Side chains at a nanobody's interface with a DNA ligase BRCT domain

The target is the BRCT domain of DNA ligase from Nitrosomonas europaea. Its site spans helices, a strand and neighbouring loops, mixing nonpolar side chains with exposed backbone.

Target sequence: RTNLAVPGKTFVLTGTLPTMTRDQAKNRIEQQGGKVTGSVSSATSYVVAGSDPGSKYARAIELGIPVLDEDQLLSLLRDTSSSE

Starting nanobody sequence: EVQLVESGGGVVQPGGSLRLSCAASGFTSSWSTMYWYRQAAGIERELIASIMGNGNTYYVDSVKGRFTISRDNSENTMYLQMNSLRAEDTGLYYCAKTDLIIDTGYSTYTFSAYWGQGTLVTVSS

Co-folded model of the target and the binder:
């Protein structure tokens, strides 16, 4: 069992996240074994949507790709306590 | 049991208003995104609006400025305020909700989509 939260999962970011930039979200995802790509496809694991999302959000819904908000993303990425 | 129950449909004149409700029950998470779709006769069901658990909204261009989606997370109820209704807004209006169950110990998501049975909106001149 690995300590990575999202090994091998592919993410697409769209819209503006409330507490972090897209670069910060990308870094958090990659630290947990994920990969961030620029377009939504049937191979996409999750789309993370902030406010005012664009066509990537609509595409995710059309393809049945799970859409997460920032809190859901952070819940998915939580794997251990940071209080070590 | 998971249920979505739409209400508030009816017959209105062009330019009129209606408010739809979608009551959700039996879900394990209140943070999932909820959606409104509509289906006119002979046309595929189309997404018209959605609202995330944090209140972020999305609208398709044909309803922007006329429809407002909102959500009361404490009652697991979503609303659609429809103003300036047009004949082309006639159809069955469905709510839908995804349920995402996270097991952070195994880094997995279970994704399920659920649909209501629809409420009819008729805009007639």
């Amino acid at each position: 069992r690995t300590n990575l939260a999202v090994p091998g999962k592919t993410f697409v970011l769209t819209g503006t996240l409330p507490t972090m930039t897209r670069d910060q979200a990308k870094n958090r995802i990659e630290q947990q074994g994920g990969k961030v790509t620029g377009s939504v496809s049937s191979a996409t694991s999750y789309v993370v949507a902030g406010s005012d999302p664009g066509s990537k959000y609509a595409r995710a819904i059309e393809l049945g790709i799970p859409v997460l908000d920032e809190d859901q993303l952070l819940s998915l990425l939580r794997d251990t306590s940071s209080s070590e | 049991e998971v249920q979505l129950v739409e209400s508030g449909g009816g017959v209105v004149q062009p330019g009129g208003s209606l408010r739809l409700s979608c009551a959700a029950s039996g879900f394990t998470s209140s943070w999932s995104t909820m959606y409104w779709y509509r289906q006119a006769a002979g046309i595929e069901r189309e997404l018209i609006a959605s609202i995330m658990g944090n209140g972020n909204t999305y609208y398709v261009d044909s309803v922007k400025g006329r429809f407002t989606i909102s959500r009361d997370n404490s009652e697991n109820t979503m609303y659609l305020q429809m103003n300036s209704l047009r004949a082309e807004d006639t159809g069955l209006y469905y709510c839908a909700k995804t349920d995402l169950i996270i097991d952070t110990g195994y880094s997995t998501y279970t994704f399920s989509a659920y649909w209501g049975q629809g409420t009819l909106v008729t805009v007639s001149s």

Numbering runs sequentially along each chain, not by an antibody scheme. All structures and binding changes here are computed, not measured in the lab.

In the starting model, the binder's Tyr35 in CDR1 and framework Leu47 rest on target Ile61. In CDR2, Ser50, Met52 and Tyr58 gather around target Tyr57, while CDR3 reaches target Ala5, Tyr46, Pro66 and Leu76. Every substitution is in the binder, and each variant is built on and compared with the reference, the best design so far.

Tyr58 lies against target Tyr57 and Ala58, while Leu100 in CDR3 brushes target Pro66, Val67, Leu68 and Gln72. Frankly, is tyrosine 58 to tryptophan with leucine 100 to glutamate bad news for binding? Yes, predicted binding suffers badly, and no reliable pose emerges. A bulkier ring or a charge beside nonpolar residues could be responsible.

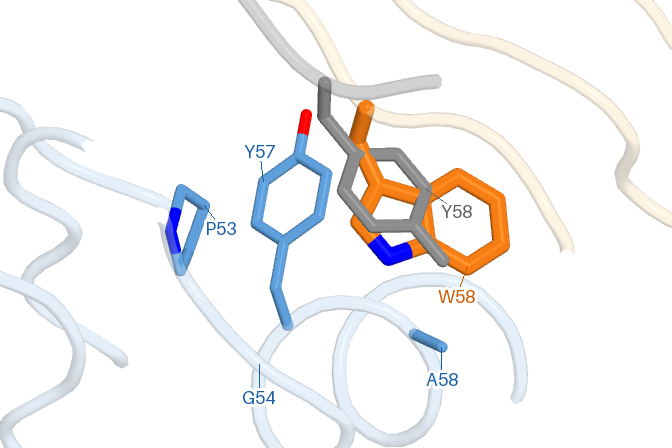
Tyrosine 58 to tryptophan, with the old side chain gray, the new one orange, and target Pro53, Tyr57 and Ala58 blue. Each close-up shows one of several predicted models, with close polar atoms joined by dashes; some don't hold up in repeat predictions, and the text doesn't count them.

Tyr58 has those same partners, and in CDR3, Ile102 meets target Leu76 and Tyr109 meets target Tyr46. What do tyrosine 58 to asparagine, isoleucine 102 to threonine and tyrosine 109 to asparagine do to affinity? They lower it in the prediction, leaving the pose uncertain. Smaller, more polar side chains probably cover these surfaces less well.

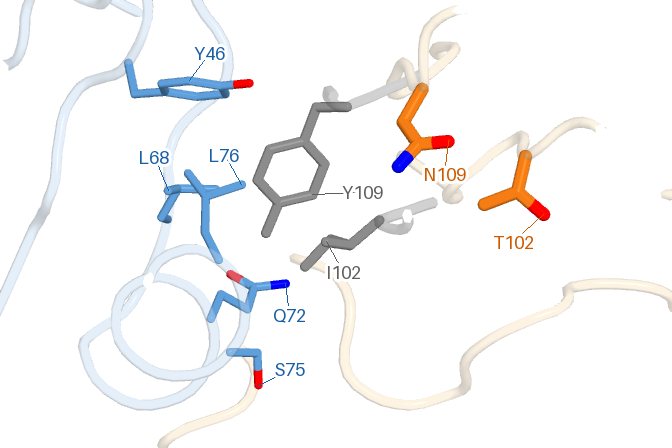
Tyrosine 109 to asparagine and isoleucine 102 to threonine, overlaid on the earlier pose near target Tyr46 and Leu76.

Gly105 in CDR3 grazes target Arg1. Could you tell me whether the glycine 105 to tyrosine variant loses or gains affinity? It gains predicted affinity and becomes the reference. Tyr105 only brushes target Arg78, so contacts hardly explain the gain; replacing glycine may restrain the loop.

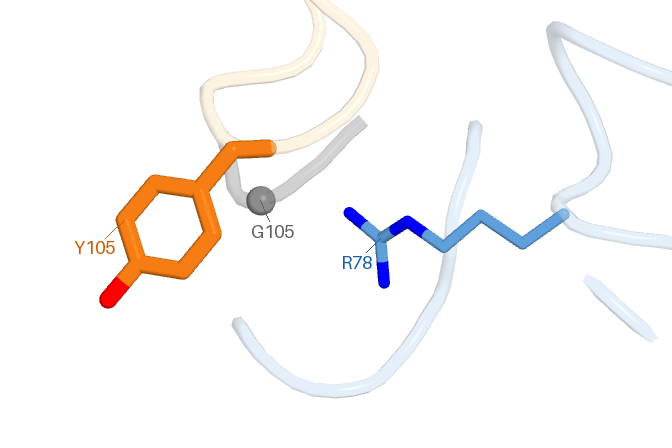
Glycine 105 to tyrosine beside target Arg78.

Leu100 now rests on target Pro66, and Ser107 in CDR3 hydrogen-bonds to the backbone of target Ala5. Is leucine 100 to isoleucine with serine 107 to histidine bad news? No, good news: modelled binding rises, and both are carried forward. Ile100 fits against target Pro66, Val67 and Leu68, and its backbone hydrogen-bonds to target Gln72. His107 lies on target Ala5 and hydrogen-bonds to the backbone of target Leu76. Either substitution, or both, may seat CDR3 better.

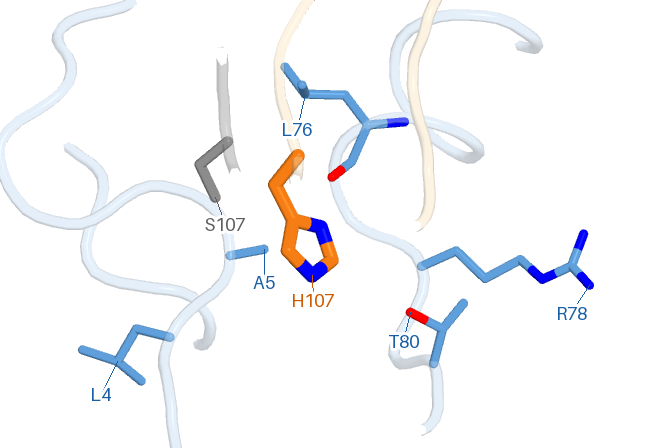
Serine 107 to histidine near target Ala5, Leu76 and Arg78.

Tyr105 now skims target Thr80. What does tyrosine 105 to lysine do to affinity? It lowers the computed affinity. Lysine skims the same residue, but Ile100 loses target Val67 and its bond to target Gln72, and Leu47 loses target Ala58. Position 105 may therefore act indirectly, through how the loop sits.

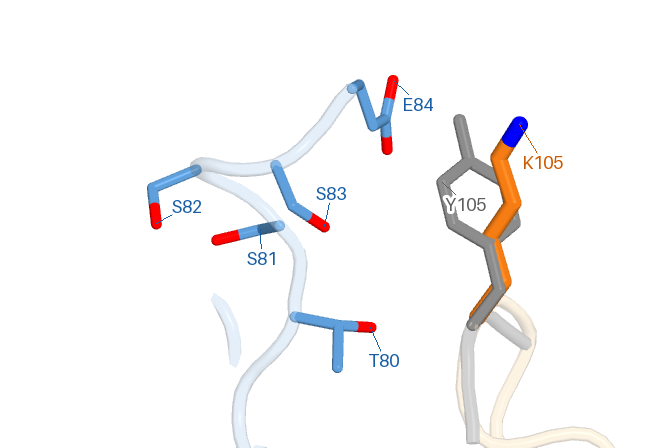
Tyrosine 105 to lysine beside target Thr80 through Glu84.

Met52 nestles against target Pro53 and Tyr57. Would you say the methionine 52 to phenylalanine variant loses or gains affinity? It loses a great deal in the prediction, and cannot be placed with confidence. A rigid ring may not fit where flexible methionine does.

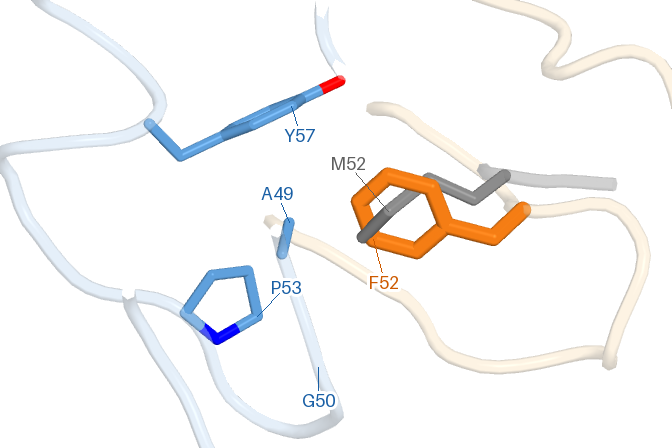
Methionine 52 to phenylalanine near target Pro53 and Tyr57.

Asn54 in CDR2 grazes target Asp69, Thr98 in CDR3 has no consistent partner, and His107 bridges target Ala5 and Leu76. Honestly, do asparagine 54 to threonine, threonine 98 to arginine and histidine 107 to asparagine spell trouble? Yes, expected binding falls sharply. The pose shifts, the new side chains make only glancing contacts, and the hydrogen bonds to target Leu76 and Gln72 disappear. Losing histidine is a plausible cause, though not isolated here.

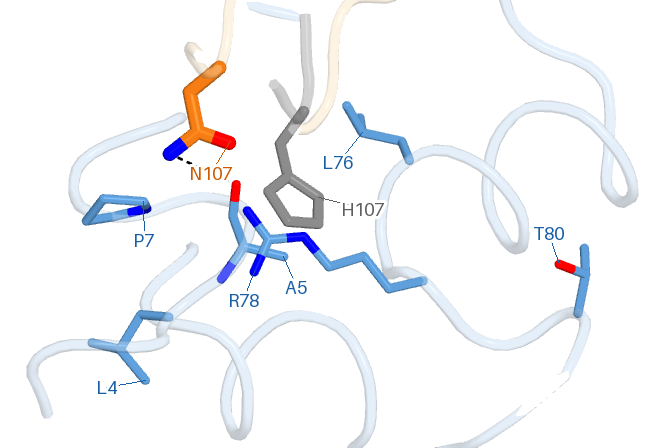
Histidine 107 to asparagine near target Leu4, Ala5, Pro7 and Leu76.

Thr57 in CDR2 only just reaches target Pro53. What does threonine 57 to leucine do to affinity? It leaves predicted affinity about unchanged, and the reference keeps threonine. Leucine stays just as peripheral, which may explain the tolerance, although Leu47 loses target Ala58 and Tyr58 loses target Pro53.

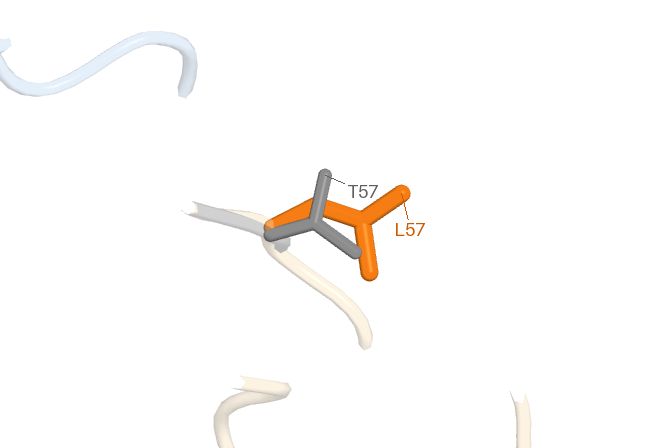
Threonine 57 to leucine, with no target residue close enough to draw.

Asn56 in CDR2 meets target Ser51, Tyr58 covers target Pro53, Tyr57 and Ala58, and Ile100 holds target Pro66 through Leu68 and Gln72. Can you tell me whether asparagine 56 to glutamine, tyrosine 58 to tryptophan and isoleucine 100 to histidine bring a loss or a gain? A large computed loss, with no dependable pose. Tryptophan may crowd its neighbours, and histidine may be too polar for its patch.

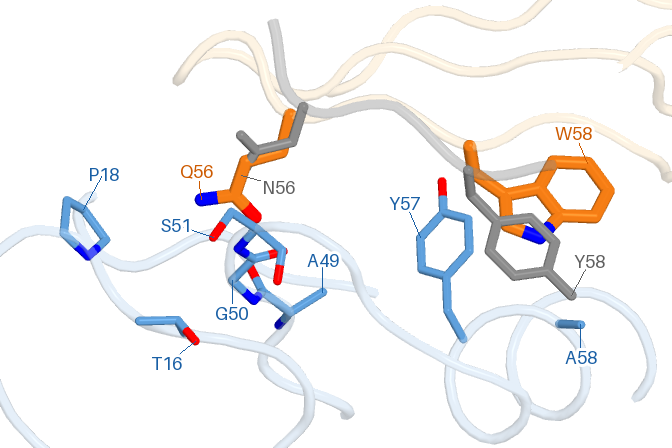
Tyrosine 58 to tryptophan and asparagine 56 to glutamine near target Ser51, Tyr57 and Ala58.

Ser50 hydrogen-bonds to target Tyr57, which Tyr58 also touches, and Thr104 in CDR3 skims target Ser75, Arg78 and Thr80. Are serine 50 to glycine, tyrosine 58 to proline and threonine 104 to phenylalanine bad news? Yes, modelled binding suffers greatly, and the pose is unresolved. A hydroxyl and a ring vanish from around target Tyr57, and glycine and proline may also disturb the CDR2 backbone.

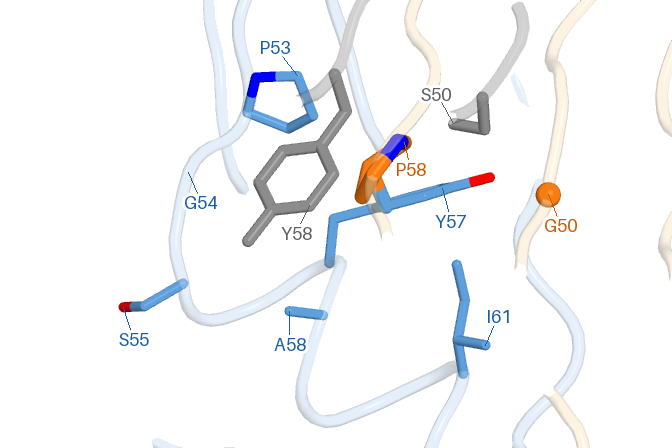
Tyrosine 58 to proline and serine 50 to glycine near target Tyr57, Ala58 and Ile61.

His107 rests on target Ala5 and bonds to the backbone of target Leu76. What does histidine 107 to tyrosine do to affinity? It lowers predicted affinity steeply. Tyrosine keeps the Ala5 contact but not the hydrogen bond, and Ile100 loses target Val67 and its bond to target Gln72. This lone substitution suggests that a ring is not enough: histidine's size and nitrogen placement seem to matter.

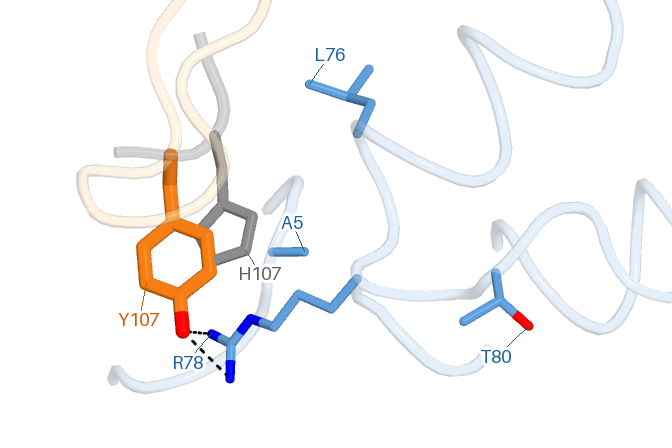
Histidine 107 to tyrosine near target Ala5 and Leu76.

Ile100 spans target Pro66 through Leu68, Ile102 meets target Gln72, Ser75 and Leu76, and Tyr109 covers target Tyr46 and Pro66. With isoleucine 100 to valine, isoleucine 102 to leucine and tyrosine 109 to threonine, is affinity lost or gained? It is lost, in the model. Leu102 keeps the same partners, but Val100 retains only target Leu68, and Thr109 gives up target Pro66 while hydrogen-bonding to target Tyr46. That new bond apparently cannot repay the lost packing.

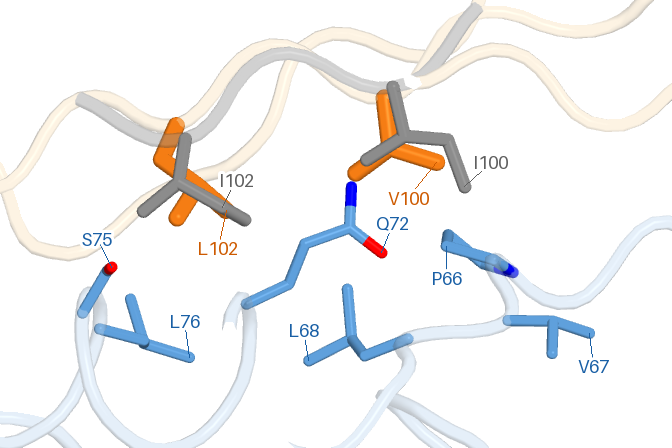
Isoleucine 100 to valine and isoleucine 102 to leucine near target Pro66, Leu68, Gln72 and Leu76.

Trp31 in CDR1, and Tyr106 and Phe111 in CDR3, have no stable target contact in the reference. Plainly put, are tryptophan 31 to lysine, tyrosine 106 to lysine and phenylalanine 111 to methionine bad news? No, predicted binding rises, and this variant becomes the reference. Met111 settles on target Pro66, neither lysine finds a steady partner, and Tyr58 loses target Pro53. Methionine's packing may explain the gain, but the lysines could contribute indirectly.

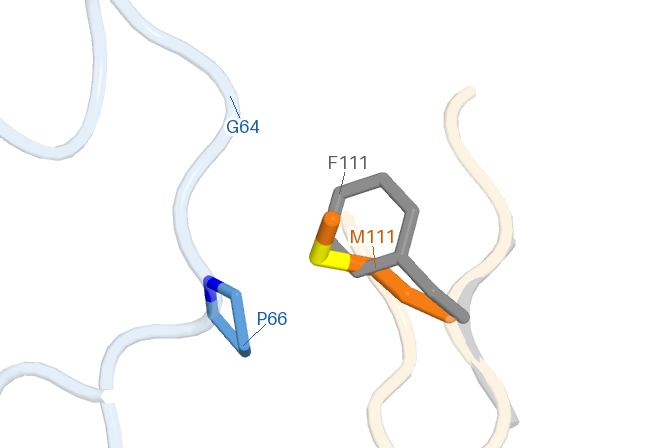
Phenylalanine 111 to methionine beside target Gly64 and Pro66.

Asn56 touches target Ser51, Tyr58 lies on target Tyr57 and Ala58, and Thr108 in CDR3 brushes target Tyr46 and Leu76. What do asparagine 56 to phenylalanine, tyrosine 58 to histidine and threonine 108 to leucine do to affinity? They lower expected affinity severely. Without a trustworthy pose, disrupted CDR2 packing is only a guess.

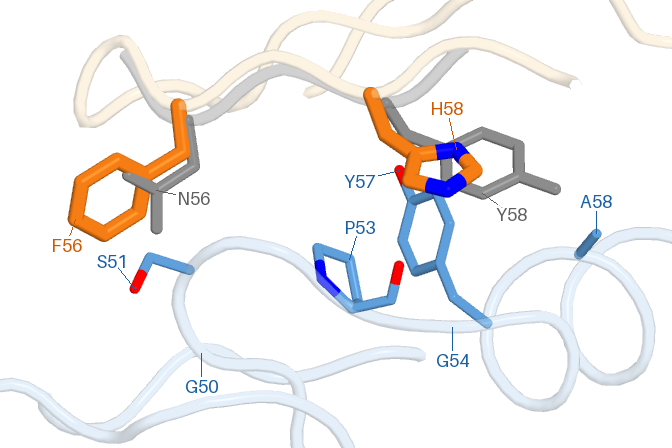
Tyrosine 58 to histidine and asparagine 56 to phenylalanine, overlaid on the earlier pose near target Ser51, Tyr57 and Ala58.

Ile100 sits on target Pro66 through Leu68, Tyr105 grazes target Thr80, and His107 links target Ala5 and Leu76. Could you say whether isoleucine 100 to histidine, tyrosine 105 to histidine and histidine 107 to tryptophan lose or gain affinity? They lose heavily in the prediction. His100 has no steady contact, His105 skims the target's tail, and Ile102 loses its packing. Trp107 now lies against target Tyr46, Leu68 and Gln72, suggesting that CDR3 rearranges, with the big ring taking over surface the isoleucines covered.

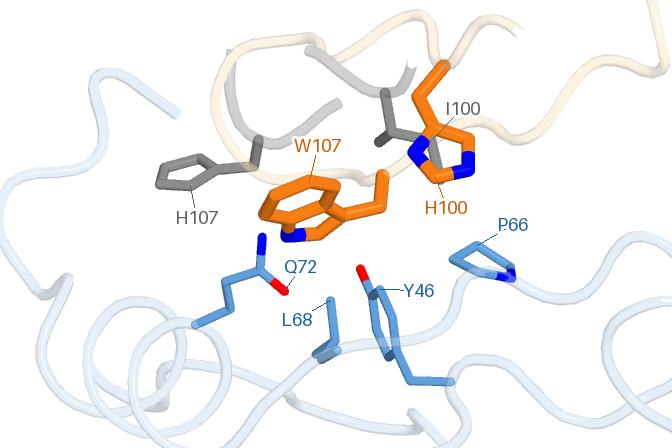
Histidine 107 to tryptophan and isoleucine 100 to histidine near target Tyr46, Pro66, Leu68 and Gln72, with the old binder overlaid on the new pose.

Asn56 still meets target Ser51, and His107 target Ala5 and Leu76. Is asparagine 56 to serine with histidine 107 to asparagine bad for binding? Yes, computed binding drops a long way. Ser56 only brushes target Gly50 and Ser51, and Asn107 bonds to the target backbone at Ala5 instead of Leu76. Ile100 and Ile102 also shed contacts, so the whole loop may sit less snugly.

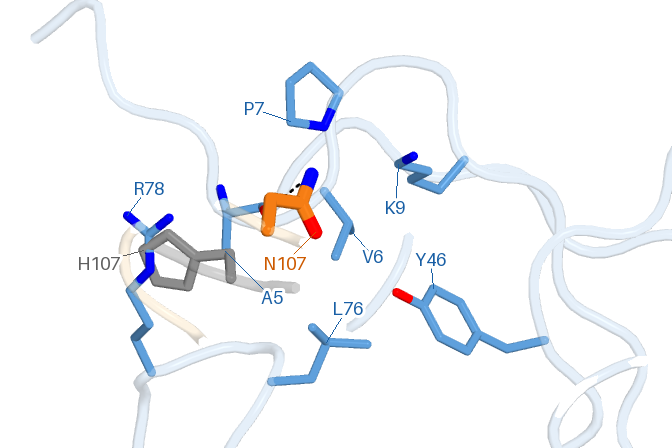
Histidine 107 to asparagine near target Ala5, Tyr46 and Leu76.

Tyr58 contacts target Tyr57 and Ala58, while His107 holds target Ala5 and Leu76. What do tyrosine 58 to glutamate and histidine 107 to glutamine do to affinity? They lower modelled affinity greatly, and no convincing pose results. Removing a ring from each loop may loosen CDR2 and CDR3 together.

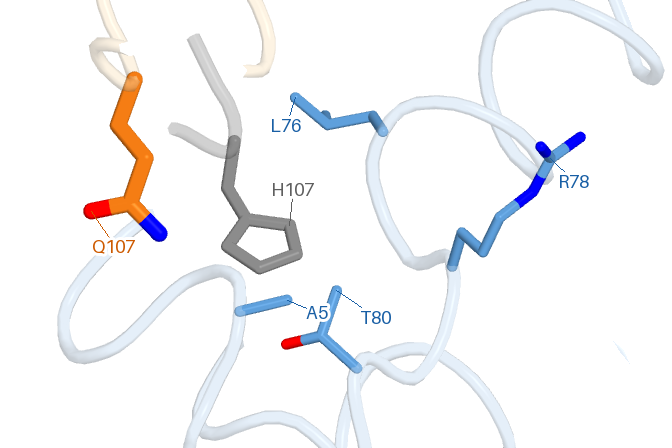
Histidine 107 to glutamine, overlaid on the earlier pose near target Ala5 and Leu76.

Met52 lies against target Pro53 and Tyr57, Thr57 grazes that proline, and Ile102 meets target Gln72, Ser75 and Leu76. Would you tell me whether methionine 52 to valine, threonine 57 to asparagine and isoleucine 102 to valine bring a loss or a gain? A large loss of predicted affinity. Asn57 and Val102 keep the same partners, but Val52 reaches only target Tyr57. The shorter side chains at 52 and 102 may fill the interface less fully.

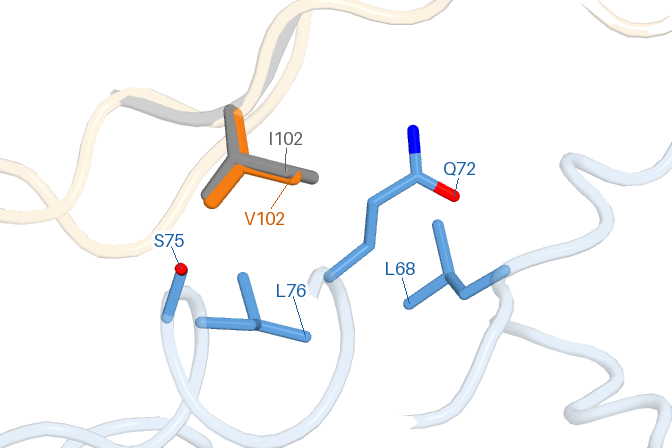
Isoleucine 102 to valine near target Gln72, Ser75 and Leu76.

The best design overall carries Lys31, Ile100, Tyr105, Lys106, His107 and Met111. It is predicted to bind far better than the start, with a confidently modelled interface.

Its sequence: EVQLVESGGGVVQPGGSLRLSCAASGFTSSKSTMYWYRQAAGIERELIASIMGNGNTYYVDSVKGRFTISRDNSENTMYLQMNSLRAEDTGLYYCAKTDIIIDTYKHTYTMSAYWGQGTLVTVSS

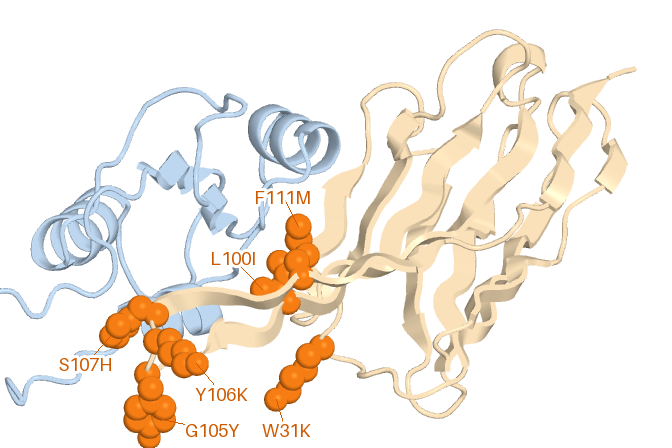
The final complex, with the target pale blue, the binder pale orange and side chains that differ from the start as orange spheres.

What, then, does this target want? Around target Tyr57, the predictions favor a small hydrogen-bonding Ser50, a long, flexible Met52 and an aromatic Tyr58, with Tyr35 and Leu47 covering target Ile61 and Asn56 meeting target Ser51. Every variant replacing Tyr58 lacks a reliable pose, although none changes it alone.

In CDR3, they favor branched nonpolar Ile100 on target Pro66 through Leu68, Ile102 against the target helix bearing Gln72 and Leu76, aromatic Tyr109 on target Tyr46, and pliable Met111 beside target Pro66. His107 supplies a compact ring that both packs and bonds to the target backbone, and Thr104 in the final model bonds to the backbone of target Ser75 and rests on target Arg78. At binder position 105, tyrosine is preferred to glycine or lysine despite little direct contact.

The clearest things to avoid, from single substitutions, are phenylalanine at 52, tyrosine at 107 and lysine at 105. With less certainty, the predictions also argue against replacing Tyr58, putting polar or charged groups at 100, and shortening the side chains at 52, 100, 102 and 109.